User: The target is a DUF4254 domain-containing protein from Nocardia.

Target sequence: MSVAMMNEQPLFPNAEHLRRAFRGDAVALPLPGLADAASAMISVHHQRREALQQLHAPDALSANALRQAVREFTAAEAQLTTLATAIDQSVVRVLRSRPHVAGVWHTETVGSIVSRLAELWLNYLDSQTHEDAYRVARISDAYNCLVAELTTGRRLPPDM

Starting antibody Fv, numbered sequentially along each chain: VH: EVQLVQSGAEVKKPGSSVKVSCKASGYTQTNLEISWVRQAPGQGLEWMGEIDTVLGAIYYAQKFQGRVTITADESTSTAYMELSSLRSEDTAVYYCAREDMKGLIILDYWGQGTLVTVSS VL: NFMLTQPHSVSESPGKTVTISCTRSSGSIGDYSVQWYQQRPGSAPTTVIYRNDQRPSGVPDRFSGSIDSSSNSASLTISGLKTEDEADYYCQSSGDDGLGYVFGGGTKLTVL

Backbone model:
């Protein structure tokens, strides 16, 4: 019998699973809602970035175009908050059903880190620079560490 | 436009190794994920493994674990697949494939294929 | 692991509609995105459907993809068959851990 069949299963996707979710691939881990939210974040971050670029454009916008860009930016921010909250609610539901080791409270939520990763992957896909690749890798490592600690009960999700 | 250009056909003896290269051009960077897929004559497609060059993650199909090594050289925008302990059933066309520029379509750009023939 | 099972061959007349199935042996088909590839003899595969039902730019709208949870299968449907549609077709999906890829065995489409 393979050791891989019997060991403690991960509760959360790792950073490579998130990369695949950002492409629209399904991830069948215990938190499929997390992968769905992650997949949705890519398009919302694209909308947010395009709206922000219009607000910083050196050319003048008409008053109507400016108002539309502000509305699009604000809608994207609200959608990202909704998606991050949905992720955090799923994390809490999973963790409440398990015994916990006493841990340290953290100020960063899983949802906020996933949203940050989605933004950083989008930036890297556009620029393909080594600097943007490094930013993705660094936050991916932090995400992997966080979910590993949540799985063992060494950390608890914060109220952000 | 991204193009993937692979190294030329090879004839190998059983027990030897082969290293196939896959060079990206156009947008010029080795991308986030490069997969290797082979196809024996008259047979279907078989995924061998992948490298994610940003995360440094490498995954191999269980069938090839221990015989395949996938690497990338960012300075030359080139990915490599090395298959060791070759047997006659390893005779196949070997493809590299990568995601599209937006990261939305997996295995979207394919190299032209490299025929590796293993015979004595 | 799991398998993606396709019929070995299908045939149909020009102008008609053909459907190629892809059945997943374990795990739910809807939990793993399905891609479809067309391969003409001597050529590398090309994507005709990604993420179950999306067409890349340049793929005619007579190609469509669908998922059927009750049969745990994906389908590629080609309507208005043309002789240039004669090719091998492969489905592809992710492994049960969400990493790695698996191809179906392939279906030879003959247009008679």
């Amino acid at each position: 019998m393979s050791v891989a069949m019997m060991n403690e299963q991960p509760l959360f996707p790792n950073a490579e699973h998130l990369r695949r979710a950002f492409r629209g691939d399904a991830v069948a881990l215990p938190l499929p809602g997390l992968a769905d939210a992650a997949s949705a974040m890519i398009s919302v971050h694209h909308q947010r970035r395009e709206a922000l670029q219009q607000l910083h454009a050196p050319d003048a916008l008409s008053a109507n175009a400016l108002r539309q860009a502000v509305r699009e930016f604000t809608a994207a921010e609200a959608q990202l908050t909704t998606l991050a909250t949905a992720i955090d609610q799923s994390v809490v539901r999973v963790l409440r059903s398990r015994p916990h080791v006493a841990g340290v409270w953290h100020t960063e939520t899983v949802g906020s880190i996933v949203s940050r990763l989605a933004e950083l992957w989008l930036n890297y896909l556009d620029s393909q620079t080594h600097e943007d690749a490094y930013r993705v890798a660094r936050i991916s490592d932090a995400y992997n560490c966080l979910v590993a600690e949540l799985t063992t009960g060494r950390r608890l999700p914060p109220d952000m | 436009e991204v193009q993937l250009v692979q190294s030329g056909a090879e004839v190998k003896k059983p027990g030897s190794s082969v290293k196939v290269s896959c060079k990206a051009s156009g947008y010029t960077q080795t991308n986030l994920e490069i997969s290797w897929v082979r196809q024996a004559p008259g047979q279907g497609l078989e995924w061998m493994g992948e490298i994610d060059t940003v995360l440094g993650a490498i995954y191999y199909a269980q069938k090839f674990q221990g015989r395949v090594t996938i690497t990338a050289d960012e300075s030359t925008s080139t990915a490599y697949m090395e298959l060791s302990s070759l047997r006659s059933e390893d005779t196949a066309v070997y493809y590299c494939a990568r995601e599209d520029m937006k990261g939305l379509i997996i295995l979207d750009y394919w190299g032209q294929g490299t025929l590796v023939t293993v015979s004595s | 692991n799991f398998m993606l099972t396709q019929p070995h061959s299908v045939s149909e007349s020009p102008g008609k509609t053909v459907t190629i199935s892809c059945t997943r042996s374990s795990g739910s088909i809807g939990d793993y995105s399905v891609q479809w590839y067309q391969q003409r003899p001597g050529s590398a595969p090309t994507t005709v459907i990604y993420r179950n039902d999306q067409r890349p730019s340049g793929v005619p709208d007579r190609f469509s993809g669908s998922i059927d949870s009750s049969s745990n299968s994906a389908s590629l449907t080609i309507s208005g068959l043309k002789t240039e549609d004669e090719a091998d077709y492969y489905c592809q999906s992710s492994g049960d851990d969400g990493l790695g890829y698996v191809f179906g065995g392939g279906t030879k489409l003959t247009v008679l």

Reply: All structures and binding effects discussed here are predicted by computation rather than measured.

User: What happens with heavy D52E and light D31S together?

Reply: Computed binding goes down, so the starting design remains the current lead. Heavy D52 rests against target E16 despite their shared negative charge, and light D31 touches target A28. The mutant cannot be placed reliably on the target. A longer acid may aggravate the repulsion, but the two substitutions are not separated.

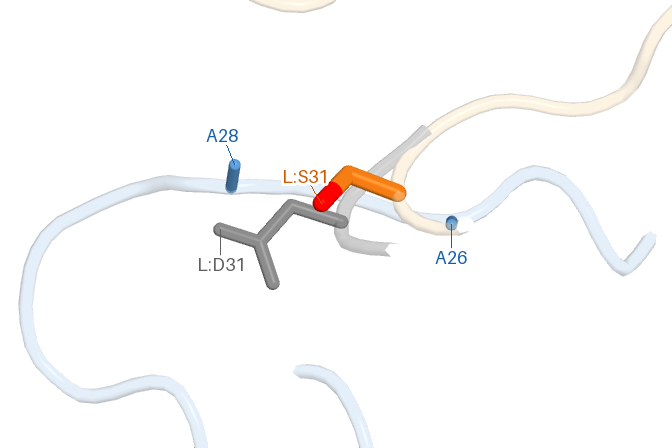
Light D31S near target A26 and A28, with the old side chain gray, the new one orange and target residues blue. Here and below, any dashes link polar atoms that lie close in one sampled model; the description keeps to bonds found in a majority of the models.

User: What about heavy A57I?

Reply: The calculation disfavors it, and it is dropped. Heavy A57, in CDR-H2, makes no consistent target contact, and the isoleucine mutant has an uncertain binding position, so the contacts do not explain the loss.

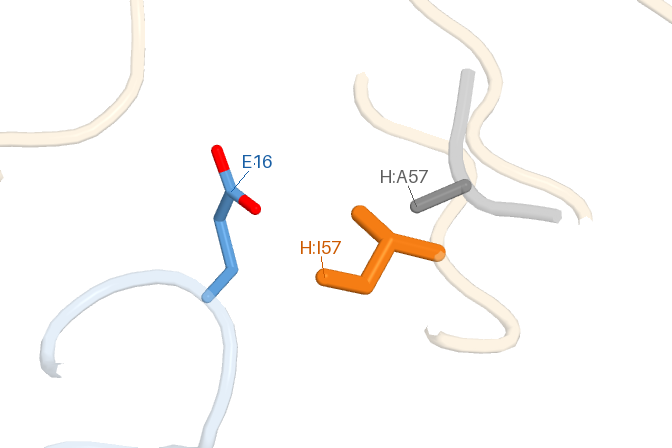
Heavy A57I, shown with target E16.

User: How does light L99D fare?

Reply: It is predicted to diminish binding, so leucine stays. Light L99, in CDR-L3, lies against target E16, H17 and R20. No dependable complex emerges for the mutant, but aspartate plausibly gives up nonpolar packing while bringing another negative charge toward target E16.

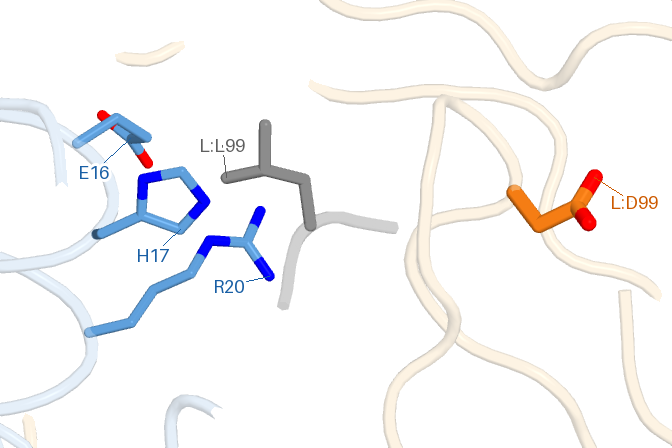
Light L99D overlaid on the earlier design's pose, with target E16, H17 and R20.

User: And heavy L32V?

Reply: Computed binding falls, leaving the current lead unchanged. Heavy L32, in CDR-H1, nestles against target Y124 and L125. Valine is also hydrophobic but may be too short to reach this helical patch, although the mutant's placement is too uncertain to confirm that.

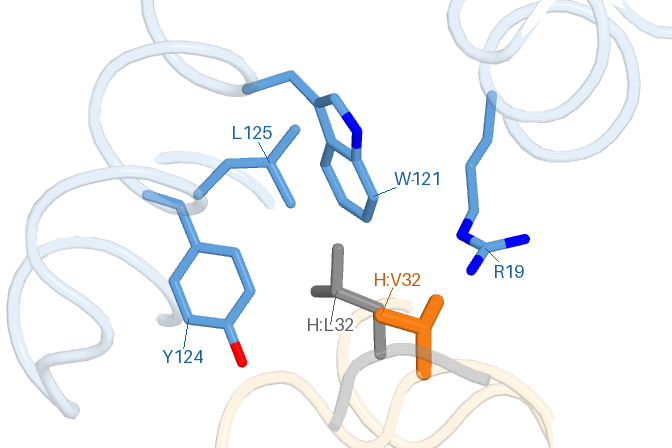
Heavy L32V with target R19, W121, Y124 and L125.

User: What do heavy L104G and light G98Q do?

Reply: They are predicted to boost binding greatly, and this mutant becomes the current lead. Heavy 104, in CDR-H3, only grazes target R23 as either residue. Light G98 skims target H17 and R20, whereas light Q98 makes a backbone hydrogen bond to R20 and leans on target V27 and A28.

Elsewhere, heavy E33 gains a salt bridge to target R19, heavy E99 settles against target R23, and heavy M101 meets target Y124, while light Y32 loses target A28. Glycine's flexibility may let CDR-H3 fit more closely, but either substitution could be responsible.

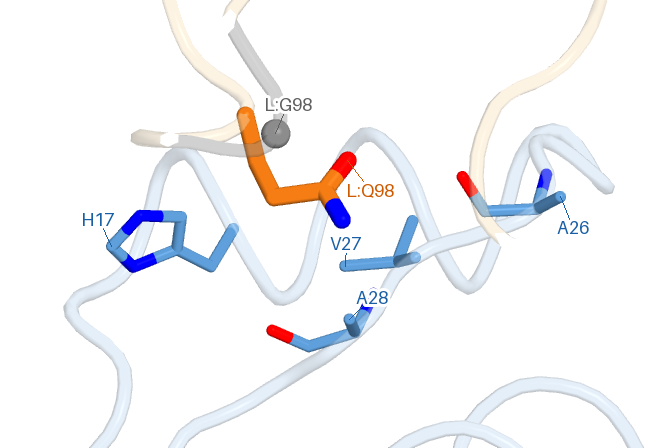
Light G98Q with target H17, A26, V27 and A28.

User: What follows from heavy K102L with heavy G104A?

Reply: Computed binding goes down sharply, and neither is kept. In the current lead, heavy K102 just brushes target Q128, as heavy G104 does target R23. The mutant has no trustworthy bound arrangement. Such faint contacts explain little, so the cost may lie in the loop's shape or charge.

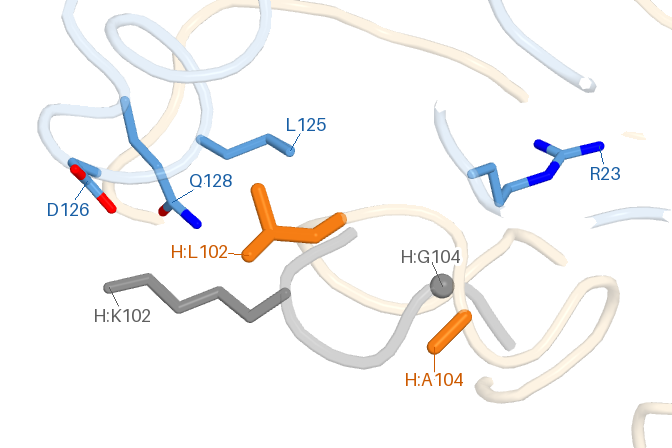
Heavy K102L and G104A overlaid on the earlier design's pose, with target R23, L125, D126 and Q128.

User: How about heavy I58V with light Q98G?

Reply: The calculation favors this pair, which is carried forward. Heavy 58 has no persistent target contact before or after. Back as glycine, light 98 gives up target V27 and A28 but keeps its backbone hydrogen bond to target R20, which needs no side chain. Light Y32 regains target A28, light D31 forms a backbone-to-backbone hydrogen bond with that residue, and heavy V54 picks up contact with target A133.

The glutamine thus appears dispensable. That points toward heavy L104G as the source of the earlier gain, though heavy I58V clouds the comparison.

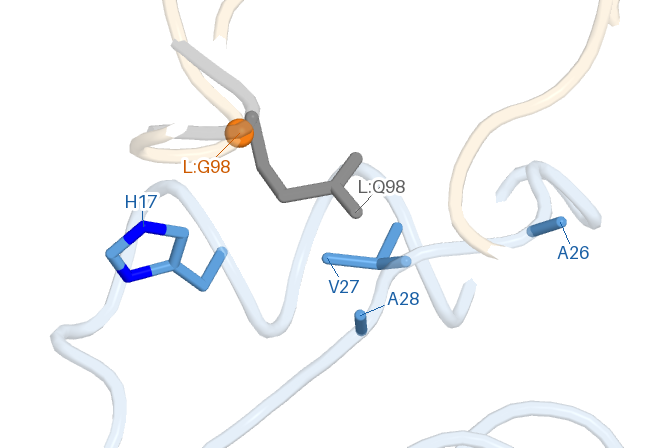
Light Q98G with target H17, A26, V27 and A28.

User: What does heavy K102Y do on its own?

Reply: It is predicted to diminish binding severely, so lysine stays. Heavy K102 has no lasting target contact in the current lead, while tyrosine lies against target L125 and Q128 and hydrogen-bonds to the latter. These contacts do not account for the loss, and they show that touching more of the target need not improve a design.

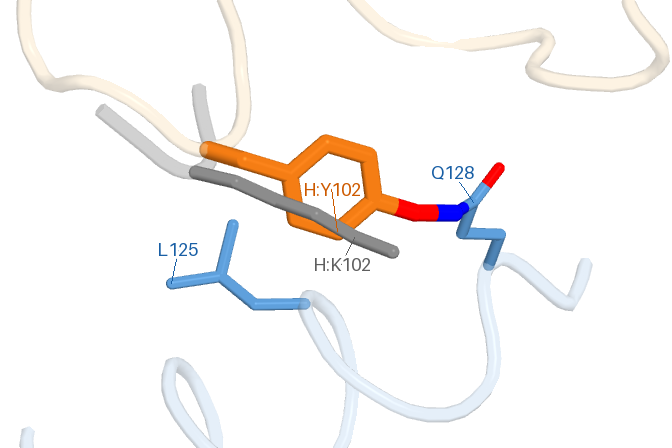
Heavy K102Y with target L125 and Q128.

User: And light D31S combined with light S33N?

Reply: This CDR-L1 pair is strongly disfavored by the calculation and is set aside. Light S31 keeps the backbone hydrogen bond with target A28 but loses the aspartate's packing there. Light S33 hydrogen-bonds to the backbone of target A26 through both its own backbone and its side chain, whereas asparagine merely skirts target G24, D25 and A26. Heavy V54 also loses target A133, and heavy L55 loses target W121. The small serine at light 33 probably suits a close approach to this target loop, though its share is not isolated.

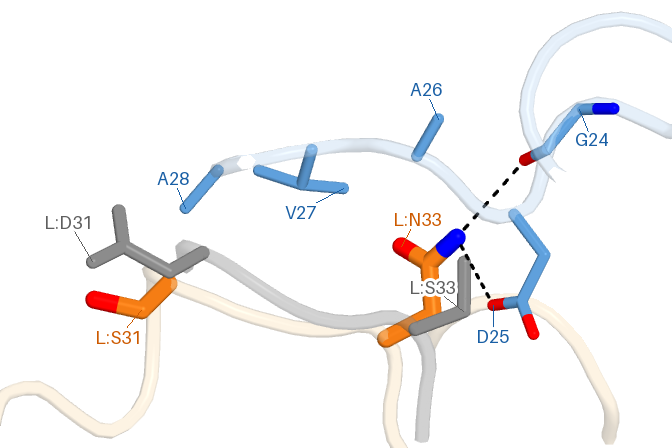
Light S33N and D31S with target G24, D25, A26, V27 and A28.

User: What is the result of heavy D52Y?

Reply: Computed binding drops steeply, and the current lead stands. Heavy D52 sits near target E16 but by now also forms a salt bridge with target R19. Tyrosine replaces that with a hydrogen bond and rests against target R19 and W121. Heavy T30 gains a hydrogen bond to target H130, and heavy L55 reaches target R19.

However, heavy E33, while escaping the like charge of target E16, loses its salt bridges to target R20 and R23. The disrupted charge network seems to outweigh the new contacts.

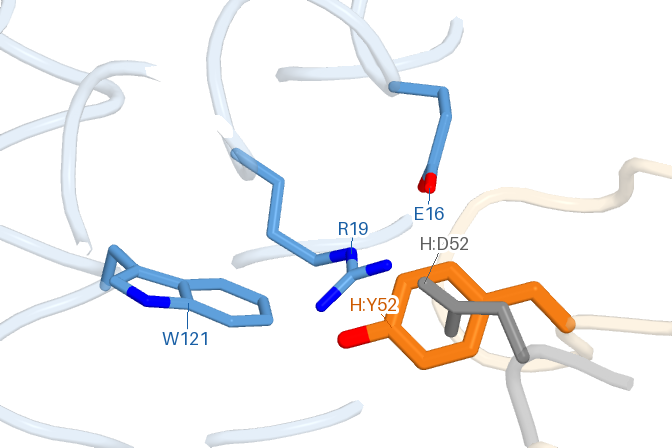
Heavy D52Y with target E16, R19 and W121.

User: How do heavy I106Y and light R51N fare?

Reply: A large fall in computed binding rules the pair out. Heavy I106 presses against target R23, but tyrosine finds no stable contact. Light R51, in CDR-L2, hydrogen-bonds to the backbone of target R23 and touches target G24, while asparagine bonds to the backbone of target A26 instead.

New contacts join heavy L55 to target A137, heavy G104 to target R23, and heavy I105 to target R20. Yet heavy E33 loses its salt bridges to target R20 and R23, and heavy E50 loses its own to R20. Broken charge pairs are again a likely cause, attributable to neither substitution alone.

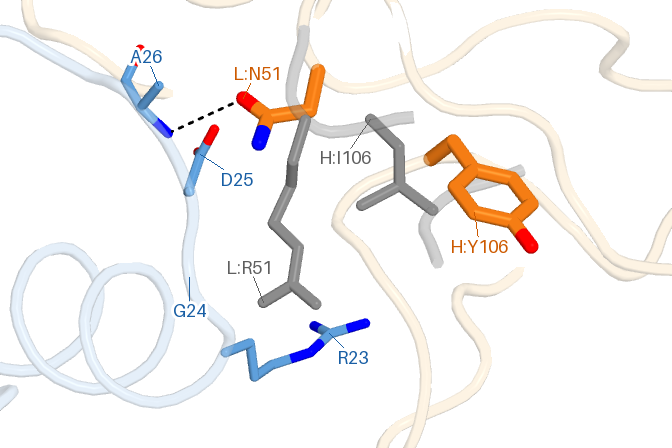
Light R51N and heavy I106Y with target R23, G24, D25 and A26.

User: What about light G100T?

Reply: Computed binding goes up, making this the current lead. Both glycine and threonine have only marginal contact with target R20, so direct contacts leave the gain unexplained. Threonine might steady CDR-L3 by restricting its backbone.

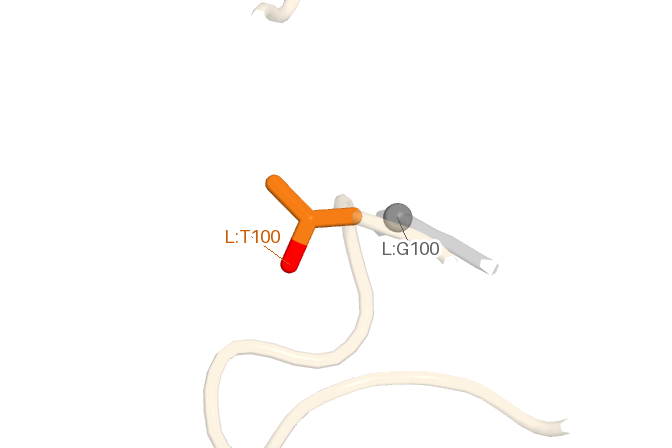
Light G100T, with no target residue close enough to be drawn.

User: What happens with heavy E99D and heavy G104L?

Reply: Together they are predicted to diminish binding greatly, and both are discarded. Heavy E99 forms salt bridges with target R19 and R23 and lies along R23, which heavy G104 scarcely reaches. The mutant's bound position is unresolved. Aspartate keeps the charge but may fall short of the arginines, and restoring leucine may undo a helpful loop shape.

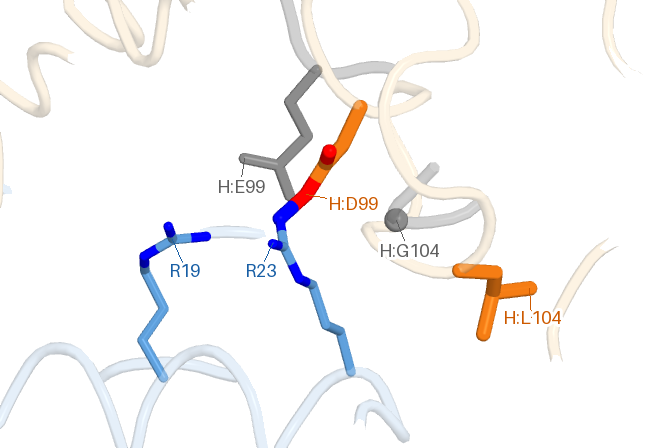
Heavy E99D and G104L with target R19 and R23.

User: And heavy I106R with light L99T?

Reply: The calculation heavily disfavors them, so the current lead holds. There, heavy I106 contacts target R23, while light L99 covers target E16 and H17 and makes a backbone hydrogen bond to target R20. The mutant yields no reliable complex. Arginine could repel target R23, and threonine offers less nonpolar surface than leucine.

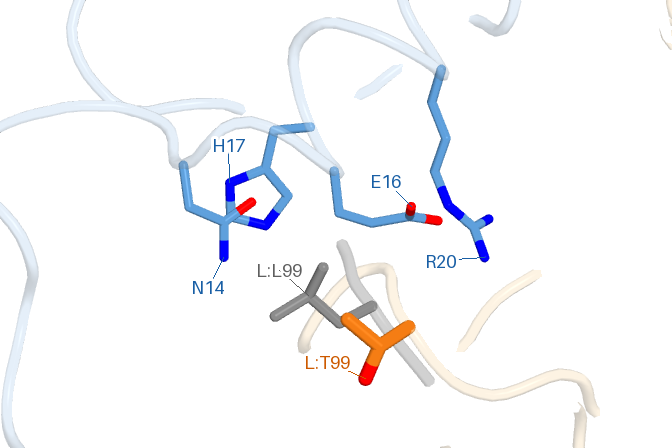
Light L99T with target N14, E16, H17 and R20.

User: What if those positions take heavy I106W and light L99Y?

Reply: Computed binding goes far down, and neither is adopted. The mutant cannot be positioned with confidence, so it is unclear what replaces the isoleucine's contact with target R23 or the leucine's with target E16, H17 and R20. The rings may be too bulky. Every replacement tried at these positions is consistent with a preference for medium-sized aliphatic side chains, though heavy 106 is never changed alone.

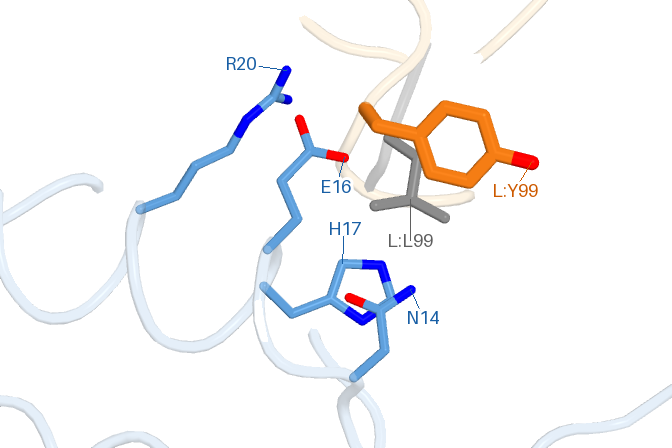
Light L99Y with target N14, E16, H17 and R20.

User: Which design is best overall, and what does this target want from a binder?

Reply: The best carries heavy I58V, heavy L104G and light G100T, and its computed binding is far above that of the start.

Final sequence: VH: EVQLVQSGAEVKKPGSSVKVSCKASGYTQTNLEISWVRQAPGQGLEWMGEIDTVLGAVYYAQKFQGRVTITADESTSTAYMELSSLRSEDTAVYYCAREDMKGGIILDYWGQGTLVTVSS VL: NFMLTQPHSVSESPGKTVTISCTRSSGSIGDYSVQWYQQRPGSAPTTVIYRNDQRPSGVPDRFSGSIDSSSNSASLTISGLKTEDEADYYCQSSGDDGLTYVFGGGTKLTVL

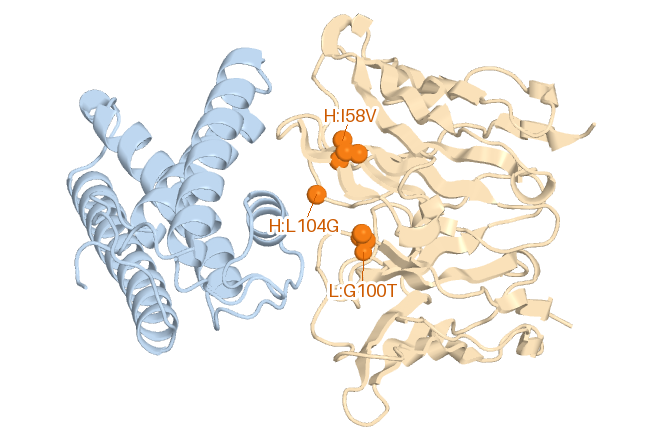
The whole final complex, with the target pale blue, the binder pale orange and side chains that differ from the start as orange spheres.

The predictions favor an acidic cluster facing the target's helical R19, R20 and R23. Heavy E33 pairs with each arginine, supported by heavy E50, D52 and E99. Around it they favor aliphatic packing: heavy L32 on target Y124, heavy V54 among target W121, Y124, A133 and V136, heavy M101 on target Y124 and L125, heavy I106 on target R23, and light L99 on target E16 and H17. Light D31, Y32, S33 and R51 supply hydrogen bonds to the target backbone between R23 and A28.

They also favor threonine at light 100, lysine at heavy 102 and, less directly, glycine at heavy 104, although these hardly meet the target. They argue against shortening heavy L32, putting an acid at light 99, or introducing large rings at the positions tried, especially where new contacts come at the expense of the arginine salt bridges.